# Reading a nanobody interface on a Dabb family protein

The target is a Dabb family protein from Oscillospiraceae: MIRHIVMWKLTDEAKNSNLQGFVADLQSKFKALIGLVDGLMEIELGLTYEASDYPLVLCCKFTSKEALEGYQVHPAHLAIKDCIKKNTSARIAADYEA

The starting binder is a nanobody (VHH): QVQLVETGGGLVQPGGSLRLSCAASGFTLNILAMGWARQVPGKGLEWVSYIFADGLTYYQDSVKGRFTISRDNAKSTVYLQMNSLKPEDTAVYYCATSETSSRGGNVRRSWGQGTQVTVSS

In silico complex, binder last:
């Protein structure tokens, strides 16, 4: 099993607008990928409950490294990525076998 | 357990237009996304276009500018307007959804039976 963890800094505009609505819409889109992406087992998006430099967090579980690679280039994921890029200013990620 | 019914396929000349419709019905709490995939002869199944519940869309490069996906959320219906059709668009077109039966429930995919689109002179 492969764990894919991504954390983002939010732009000031994203923090000061309807942040809860933005996150809810993103979570709905990410959840839809379970039915679209082969080998995507679990996906969850959330905000840290305490202050963080990287408050937007995505946690994914894949069946294999190949499944993660397919997700990275999957058209539905790429469409979501464009929404994220508009509202974030930095990204860190970790991929590990579990 | 969503039932999907496609309509609008048929035979058309190159340069012509068709509009596909797909109505979703049955037991479901939430349709997260709807879209169209196609089976081109001699190729595997490929995504054509997809629309999320909030209106975000995707189009494969070969159909951009020619095809338009839209959604009527009140009717749980997705449409694909296909303009400037080419012989390479000949395929069986399948409607698909990503849906969940509950807010925290498992997400699943449902498929329609497919509708034939044939572009031939």
């Amino acid at each position: 099993m492969i764990r894919h963890i991504v954390m983002w800094k939010l732009t000031d505009e994203a923090k000061n607008s309807n942040l809860q609505g933005f996150v809810a819409d993103l979570q709905s889109k990410f959840k839809a990928l379970i039915g679209l992406v082969d080998g995507l087992m679990e996906i969850e998006l959330g905000l840290t409950y305490e202050a963080s430099d990287y408050p937007l967090v995505l946690c994914c579980k894949f069946t294999s490294k190949e499944a993660l690679e397919g997700y990275q280039v999957h058209p539905a994921h790429l469409a979501i990525k464009d929404c994220i890029k508009k509202n974030t200013s930095a990204r860190i990620a970790a991929d590990y076998e579990a | 357990q969503v039932q999907l019914v496609e309509t609008g396929g048929g035979l058309v000349q190159p340069g012509g237009s068709l509009r596909l419709s797909c109505a979703a019905s049955g037991f479901t709490l939430n349709i997260l996304a709807m879209g169209w995939a196609r089976q081109v002869p001699g190729k595997g199944l490929e995504w054509v276009s997809y629309i999320f519940a909030d209106g975000l869309t995707y189009y494969q490069d070969s159909v951009k500018g020619r095809f338009t996906i839209s959604r009527d959320n009140a009717k749980s219906t997705v449409y694909l307007q296909m303009n400037s059709l080419k012989p390479e668009d000949t395929a069986v077109y399948y409607c698909a959804t990503s849906e969940t039966s509950s807010r925290g429930g498992n997400v699943r995919r449902s498929w329609g039976q497919g509708t034939q689109v044939t572009v031939s002179s």

The site is mostly helical and draws on two stretches of the target. One runs from Asp25 to Asp38, where Lys29 and Lys31 precede a nonpolar run from Ala32 to Leu36. The other runs from His74 to Cys83 and offers Pro75, Ala76, Ala79 and Ile80. The nanobody meets them with its three binding loops, CDR1 to CDR3, and its framework residue Trp47. Numbering is sequential along each chain and follows no antibody scheme.

All structures here are computer models, and the effects on binding are predicted from them rather than measured. Each variant is made from the working design, the best one so far, and compared with it.

## Val107→Leu

What does a slightly longer branched side chain do in CDR3?

Val107→Leu is expected to hurt badly. Valine rests against target Ile34, whereas the leucine variant cannot be placed reliably on the target. The spot may favor valine's compact shape, though there is no trustworthy structure to confirm it. Valine stays.

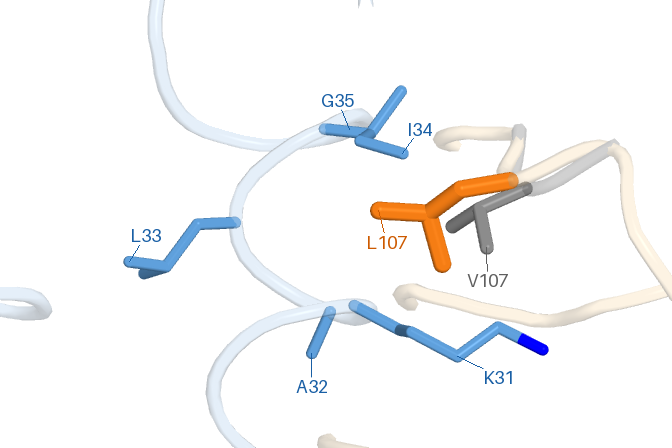
Val107→Leu is laid onto the earlier design's pose beside target Lys31 to Gly35, with the old side chain gray, the new one orange and target residues blue. These views use one predicted model apiece and draw its polar contacts as dashes; the discussion ignores those that don't recur across predictions.

## Thr100→Glu

How does the nanobody fare with a negative charge at CDR3 position 100?

With Thr100→Glu, predicted binding is improved. Threonine has no lasting contact with the target, while glutamate forms a salt bridge with target Lys31. Its extra length and opposite charge probably let it engage a lysine that threonine leaves alone. This variant becomes the working design.

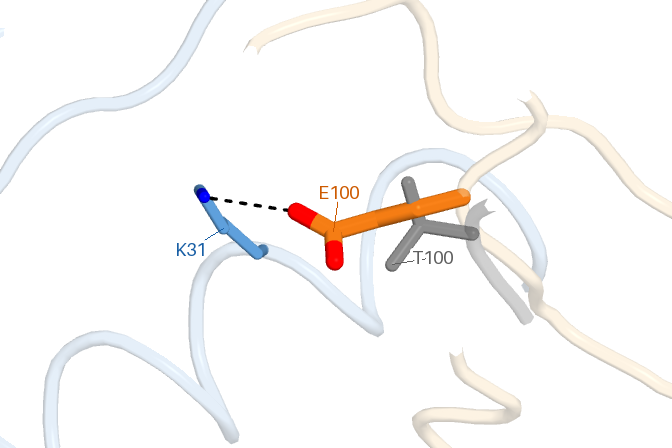
Thr100→Glu is shown with target Lys31.

## Asp54→Glu and Tyr58→Trp

What happens when two CDR2 residues grow but keep their character?

Asp54→Glu with Tyr58→Trp leaves predicted binding about the same. Glutamate preserves aspartate's salt bridge to target Lys29 and adds a hydrogen bond to target Ser28. Tryptophan lies against target Pro75, as tyrosine does. The larger residues seem largely to repeat the old jobs, and neither is kept.

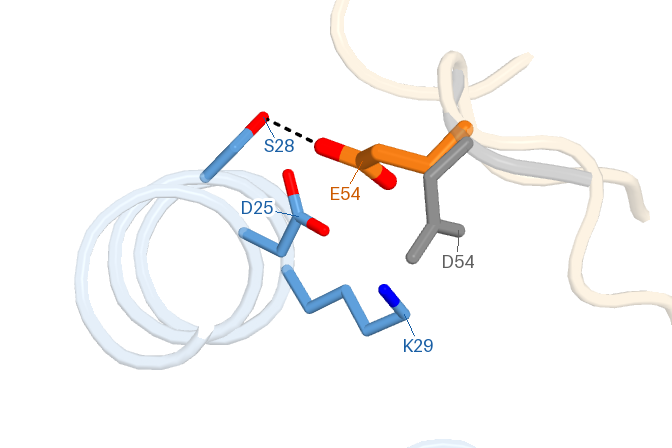
Asp54→Glu is shown with target Asp25, Ser28 and Lys29.

## Phe52→Tyr and Leu56→Phe

How does the nonpolar face of CDR2 take an added hydroxyl and another ring?

The variant with Phe52→Tyr and Leu56→Phe is predicted to bind far worse. In the working design, Phe52 nestles among target Lys29, Ala32, Leu36 and Ile80, and Leu56 meets target Lys29 and Ala79. After the swaps, no dependable bound arrangement emerges. A buried hydroxyl or crowding by the new ring could be responsible, but the pair cannot tell us which. Both are dropped.

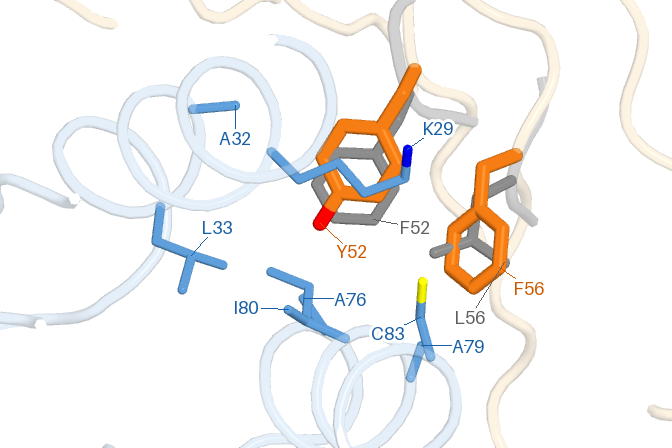
Phe52→Tyr and Leu56→Phe appear among target residues including Lys29, Ala32, Ala79 and Ile80.

## Glu100→Tyr

What follows if an aromatic ring replaces the acid in CDR3?

Glu100→Tyr sharply reduces predicted binding. Neutral tyrosine cannot reproduce the salt bridge to target Lys31, and the nanobody's placement becomes uncertain. Since the earlier threonine also lacks a charge yet permits a modelled complex, the ring's bulk may add to the cost. Glu100 remains.

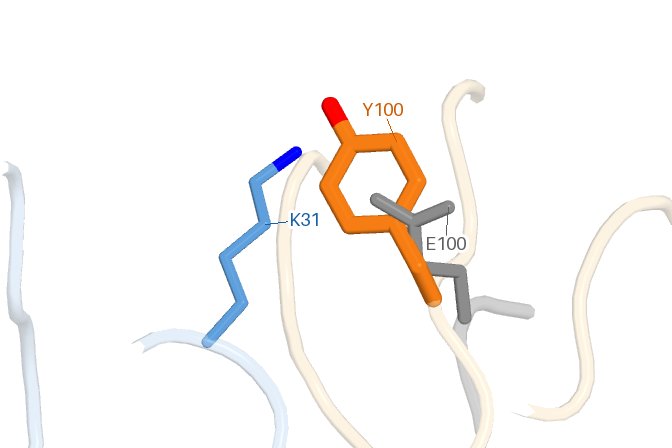
Glu100→Tyr is overlaid on the earlier design's pose near target Lys31.

## Ala33→Gly

How much does one methyl group in CDR1 matter?

Predicted binding is essentially unchanged by Ala33→Gly. Alanine only grazes target Ala32 and Leu36, and glycine makes no regular contact. Elsewhere, binder Leu56 gains packing against target Ile80, and binder Tyr58 against target Leu36 and Ala76. Meanwhile, binder Tyr50 loses its hydrogen bond and packing with target Ala76, and binder Ser98 its hydrogen bond to target Ala32. These shifts may cancel out, and alanine is retained.

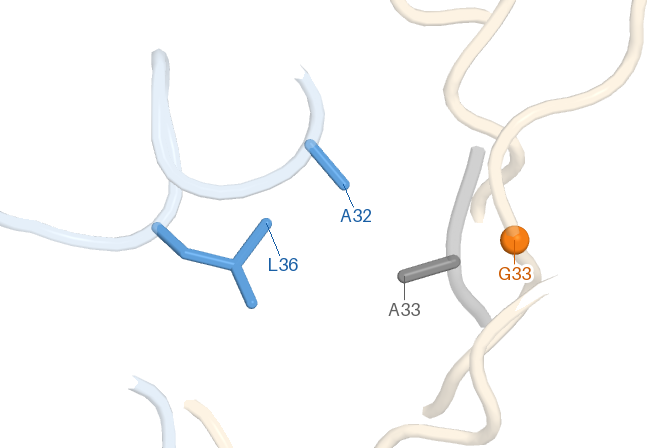
Ala33→Gly is shown with target Ala32 and Leu36.

## Leu32→Gln and Tyr50→Met

What comes of an amide in CDR1 together with a flexible chain in CDR2?

Leu32→Gln with Tyr50→Met is expected to hurt greatly. Beforehand, binder Leu32 leans on target Lys31 and Ala32, while binder Tyr50 touches target Ala76 and hydrogen-bonds to the backbone there and at Pro75. The variant has no convincing fit to the target. Glutamine is more polar than leucine and methionine lacks tyrosine's hydroxyl, so either might contribute. Neither is adopted.

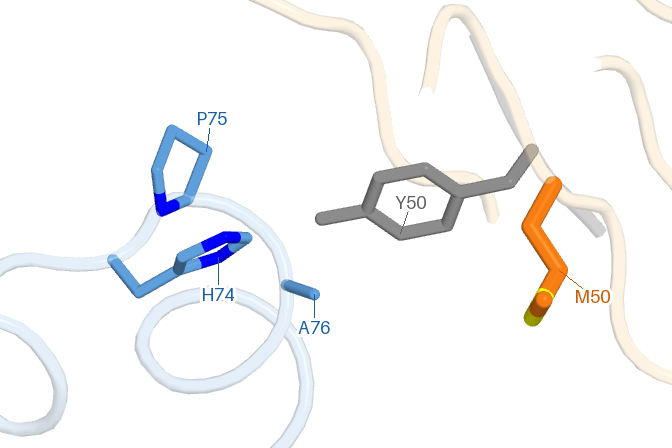
Tyr50→Met is shown with target His74, Pro75 and Ala76.

## Tyr58→Phe and Ser98→Ala

What is the effect of removing a hydroxyl from both CDR2 and CDR3?

Together, Tyr58→Phe and Ser98→Ala are expected to help. Where tyrosine meets target Pro75, phenylalanine also reaches target Leu36 and Ala76. Alanine still sits against target Ala32 but gives up serine's hydrogen bonds to the backbone of target Ala32 and Gly35.

The neighbors adjust too. Binder Arg109 gains a hydrogen bond to the backbone of target Ala32 and loses a salt bridge to target Asp38, while binder Tyr50 lets go of target Ala76. Less polar side chains plausibly suit this greasy surface, although neither swap can be credited alone. Both enter the working design.

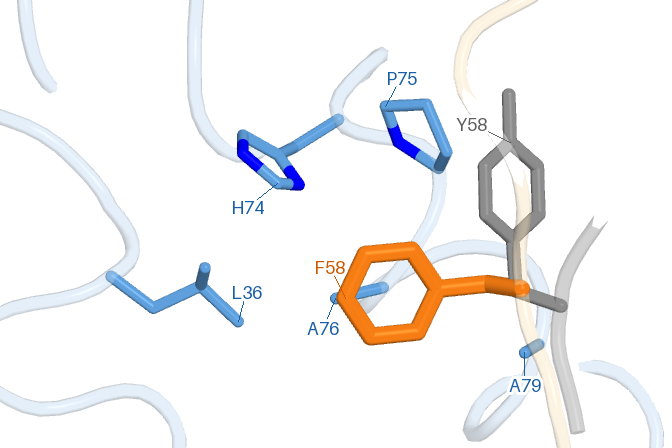
Tyr58→Phe is shown with target Leu36, His74, Pro75, Ala76 and Ala79.

## Tyr50→Phe

What does the same hydroxyl removal do at CDR2 position 50?

Tyr50→Phe is predicted to bind far worse. Both rings lie against target Leu36, so the contacts do not explain the drop. Even a conservative swap can move a prediction a long way. The working design is left as it is.

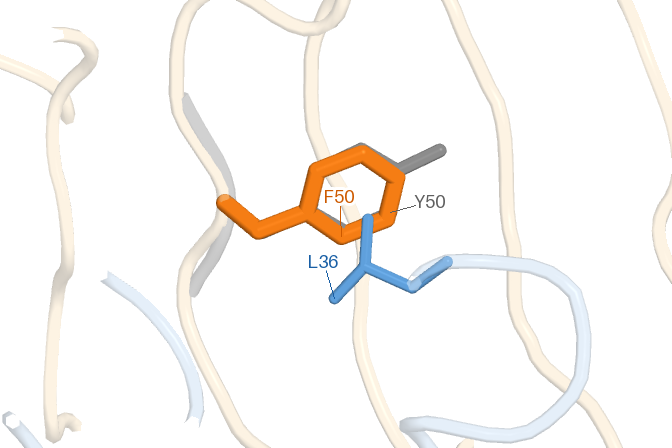
Tyr50→Phe is shown with target Leu36.

## Thr57→Ser

How does CDR2 respond to a smaller alcohol at position 57?

Thr57→Ser makes little difference to predicted binding. Either residue merely brushes target Ala79, which suggests that threonine's methyl group does little at the interface. The swap is not carried forward.

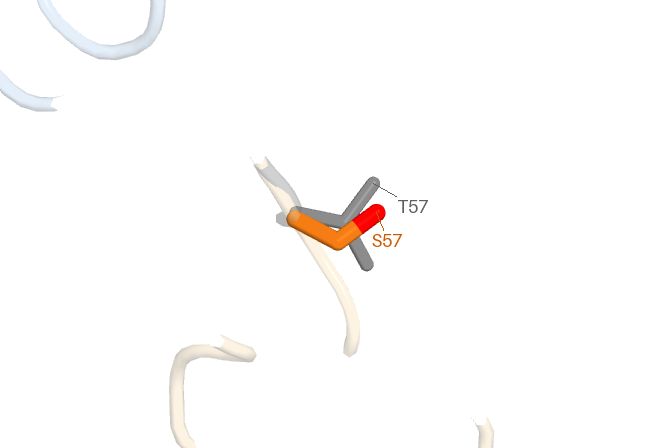
Thr57→Ser is shown with no target residue near enough to draw.

## Leu32→Phe

What if this CDR1 residue stays hydrophobic but becomes aromatic?

Predicted binding is greatly reduced by Leu32→Phe. Leucine contacts target Lys31 and Ala32, whereas the ring contacts target Ser28 and Ala32. Binder Arg109 also loses its packing against target Leu36. The position appears to need a particular shape as well as nonpolar character, and leucine stays.

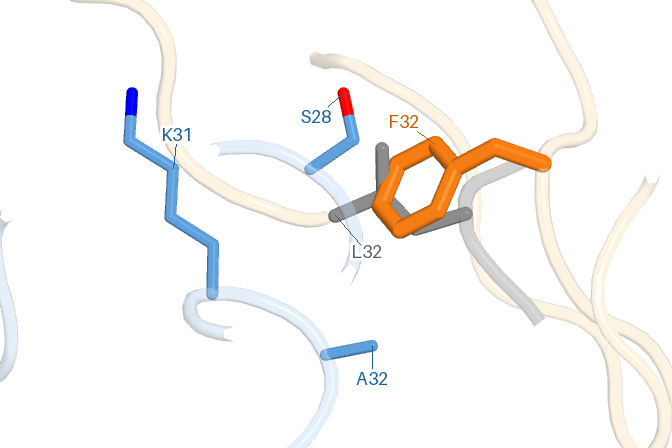
Leu32→Phe is shown with target Ser28, Lys31 and Ala32.

## Phe58→Ser and Glu100→Arg

What results from shrinking a CDR2 side chain while reversing a CDR3 charge?

Phe58→Ser with Glu100→Arg is expected to hurt severely. Phenylalanine covers target Leu36, Pro75 and Ala76, but serine only skims target Pro75, Ala76 and Ala79. Arginine hardly meets target Lys31 and, being positive too, cannot replace the salt bridge. Binder Arg109 also loses its hydrogen bond to target Ala32. Lost packing and lost charge pairing may both matter, and both swaps are discarded.

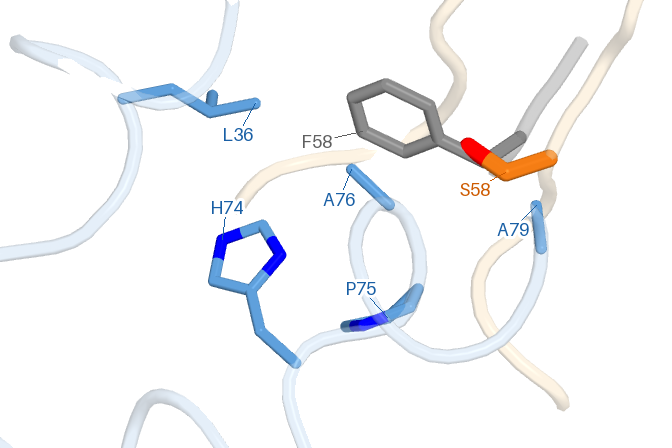
Phe58→Ser is shown with target Leu36, His74, Pro75, Ala76 and Ala79.

## Ser102→Glu

What does another acid do in CDR3?

Ser102→Glu leaves predicted binding roughly unchanged. Neither side chain holds a contact with the target. Unlike binder Glu100, this glutamate finds no partner, suggesting that negative charge pays only where it can pair. Serine is kept.

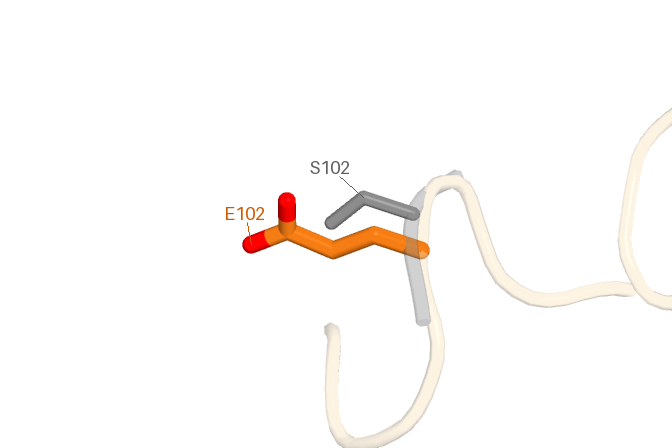
Ser102→Glu is shown with no target residue within drawing range.

## Ala98→Gly and Gly104→Thr

How does CDR3 fare when it gains one glycine and loses another?

The variant with Ala98→Gly and Gly104→Thr is predicted to bind worse. Position 98 loses the methyl group that rests on target Ala32, and position 104 loses a glancing touch with target Lys31. Moving a glycine may also alter the loop's preferred shape, so the cause remains open. Neither swap is retained.

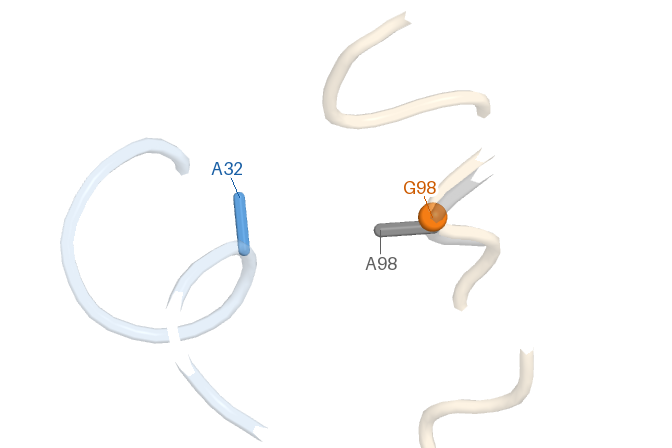
Ala98→Gly is shown with target Ala32.

## Phe58→Trp and Asn106→Pro

What do a larger CDR2 ring and a stiffer CDR3 backbone bring?

With Phe58→Trp and Asn106→Pro, predicted binding is reduced. Tryptophan keeps contact with target Pro75 and Ala76 but not with target Leu36. Position 106 has no consistent target contact either way, though proline could reshape the loop. Either swap might account for the decline, and both are set aside.

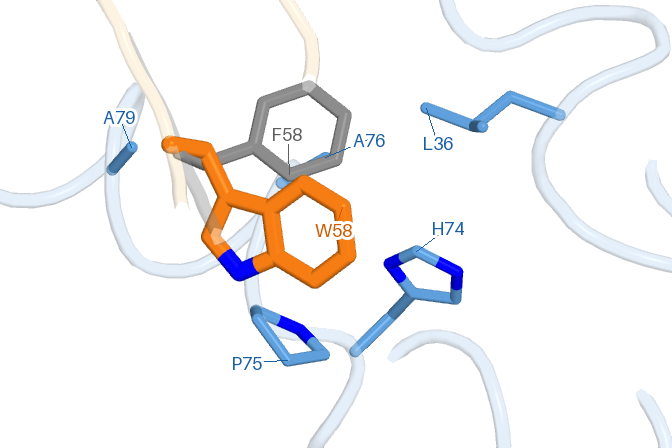
Phe58→Trp is shown with target Leu36, His74, Pro75, Ala76 and Ala79.

## Phe52→Pro

What happens when proline takes the place of this CDR2 aromatic?

Phe52→Pro is expected to hurt a great deal. Phenylalanine spans both stretches of the site, touching target Lys29, Ala32 and Ile80, and the proline variant has no reliable docked position. Proline probably cannot fill that space, and it may also distort the backbone. Phe52 stays.

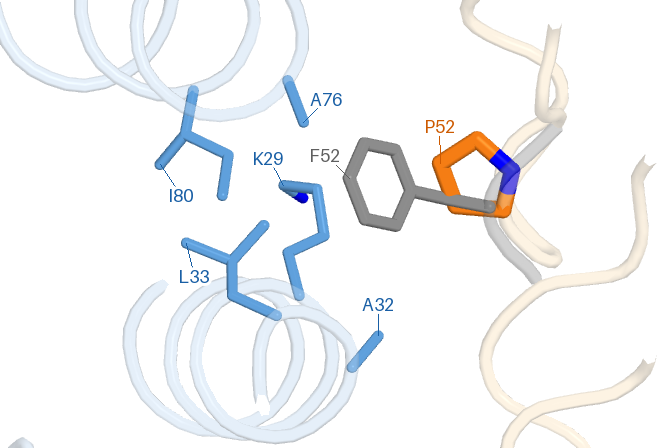
Phe52→Pro is overlaid on the earlier design's pose with target Lys29, Ala32, Leu33, Ala76 and Ile80.

## Tyr50→Gly

What follows from removing the side chain at CDR2 position 50?

Tyr50→Gly greatly improves predicted binding. Tyrosine's contact with target Leu36 disappears, and glycine makes no steady one of its own. The gains lie elsewhere: binder Phe52 reaches target Ala76, and binder Ala98 meets target Gly35. Binder Arg109 recovers its salt bridge to target Asp38 while giving up its hydrogen bond to target Ala32.

Removing the ring may let the neighbors settle more closely onto the target. Phenylalanine would offer no such room, though this does not explain why it fares so much worse than tyrosine. Gly50 joins the working design.

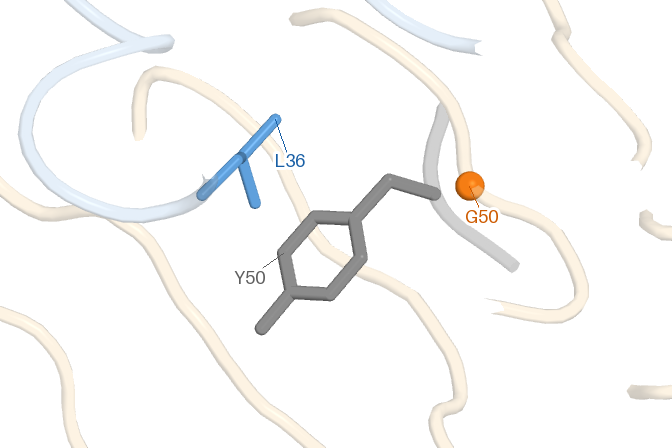
Tyr50→Gly is shown with target Leu36.

## The resulting nanobody

The best design overall carries Tyr50→Gly, Tyr58→Phe, Ser98→Ala and Thr100→Glu. It is predicted to bind far better than the start, and its interface is modelled with confidence.

Its sequence is: QVQLVETGGGLVQPGGSLRLSCAASGFTLNILAMGWARQVPGKGLEWVSGIFADGLTFYQDSVKGRFTISRDNAKSTVYLQMNSLKPEDTAVYYCATAEESSRGGNVRRSWGQGTQVTVSS

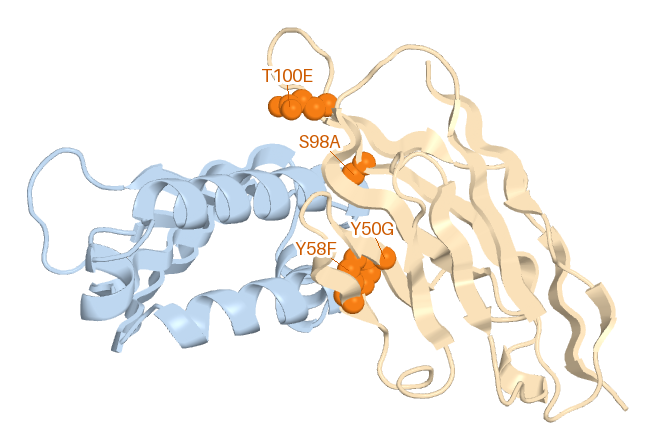
The whole complex shows the target in pale blue and the binder in pale orange, with side chains that differ from the start as orange spheres.

## What this target wants from a binder

The predictions favor a closely fitted nonpolar center. Binder Phe52 bridges the two stretches of the site, and binder Phe58 covers target Leu36, Pro75 and Ala76. Around them, aliphatic side chains appear to suit: binder Leu32 on target Lys31 and Ala32, binder Val107 on target Lys31 and Ile34, binder Leu56 on target Lys29, Ala79 and Cys83, and binder Ala98 on target Ala32 and Gly35. The evidence for positions 56, 58 and 98 comes only from paired swaps. At position 50, glycine is favored over either ring tried.

Charges are favored where they have partners: binder Glu100 with target Lys31, binder Asp54 with target Lys29 (despite the like charge of target Asp25 nearby), and binder Arg109 with target Asp38. Binder Arg109 and Trp47 also hydrogen-bond to the target backbone at Leu36, though neither is tested by a swap.

The predictions argue against larger side chains at binder positions 32 and 107, proline at 52 and tyrosine at 100. Less directly, they warn against enlarging 52 and 56 together, or combining a small polar residue at 58 with a positive one at 100. The swaps tried at the fringe, at 33, 57 and 102, offer little expected gain.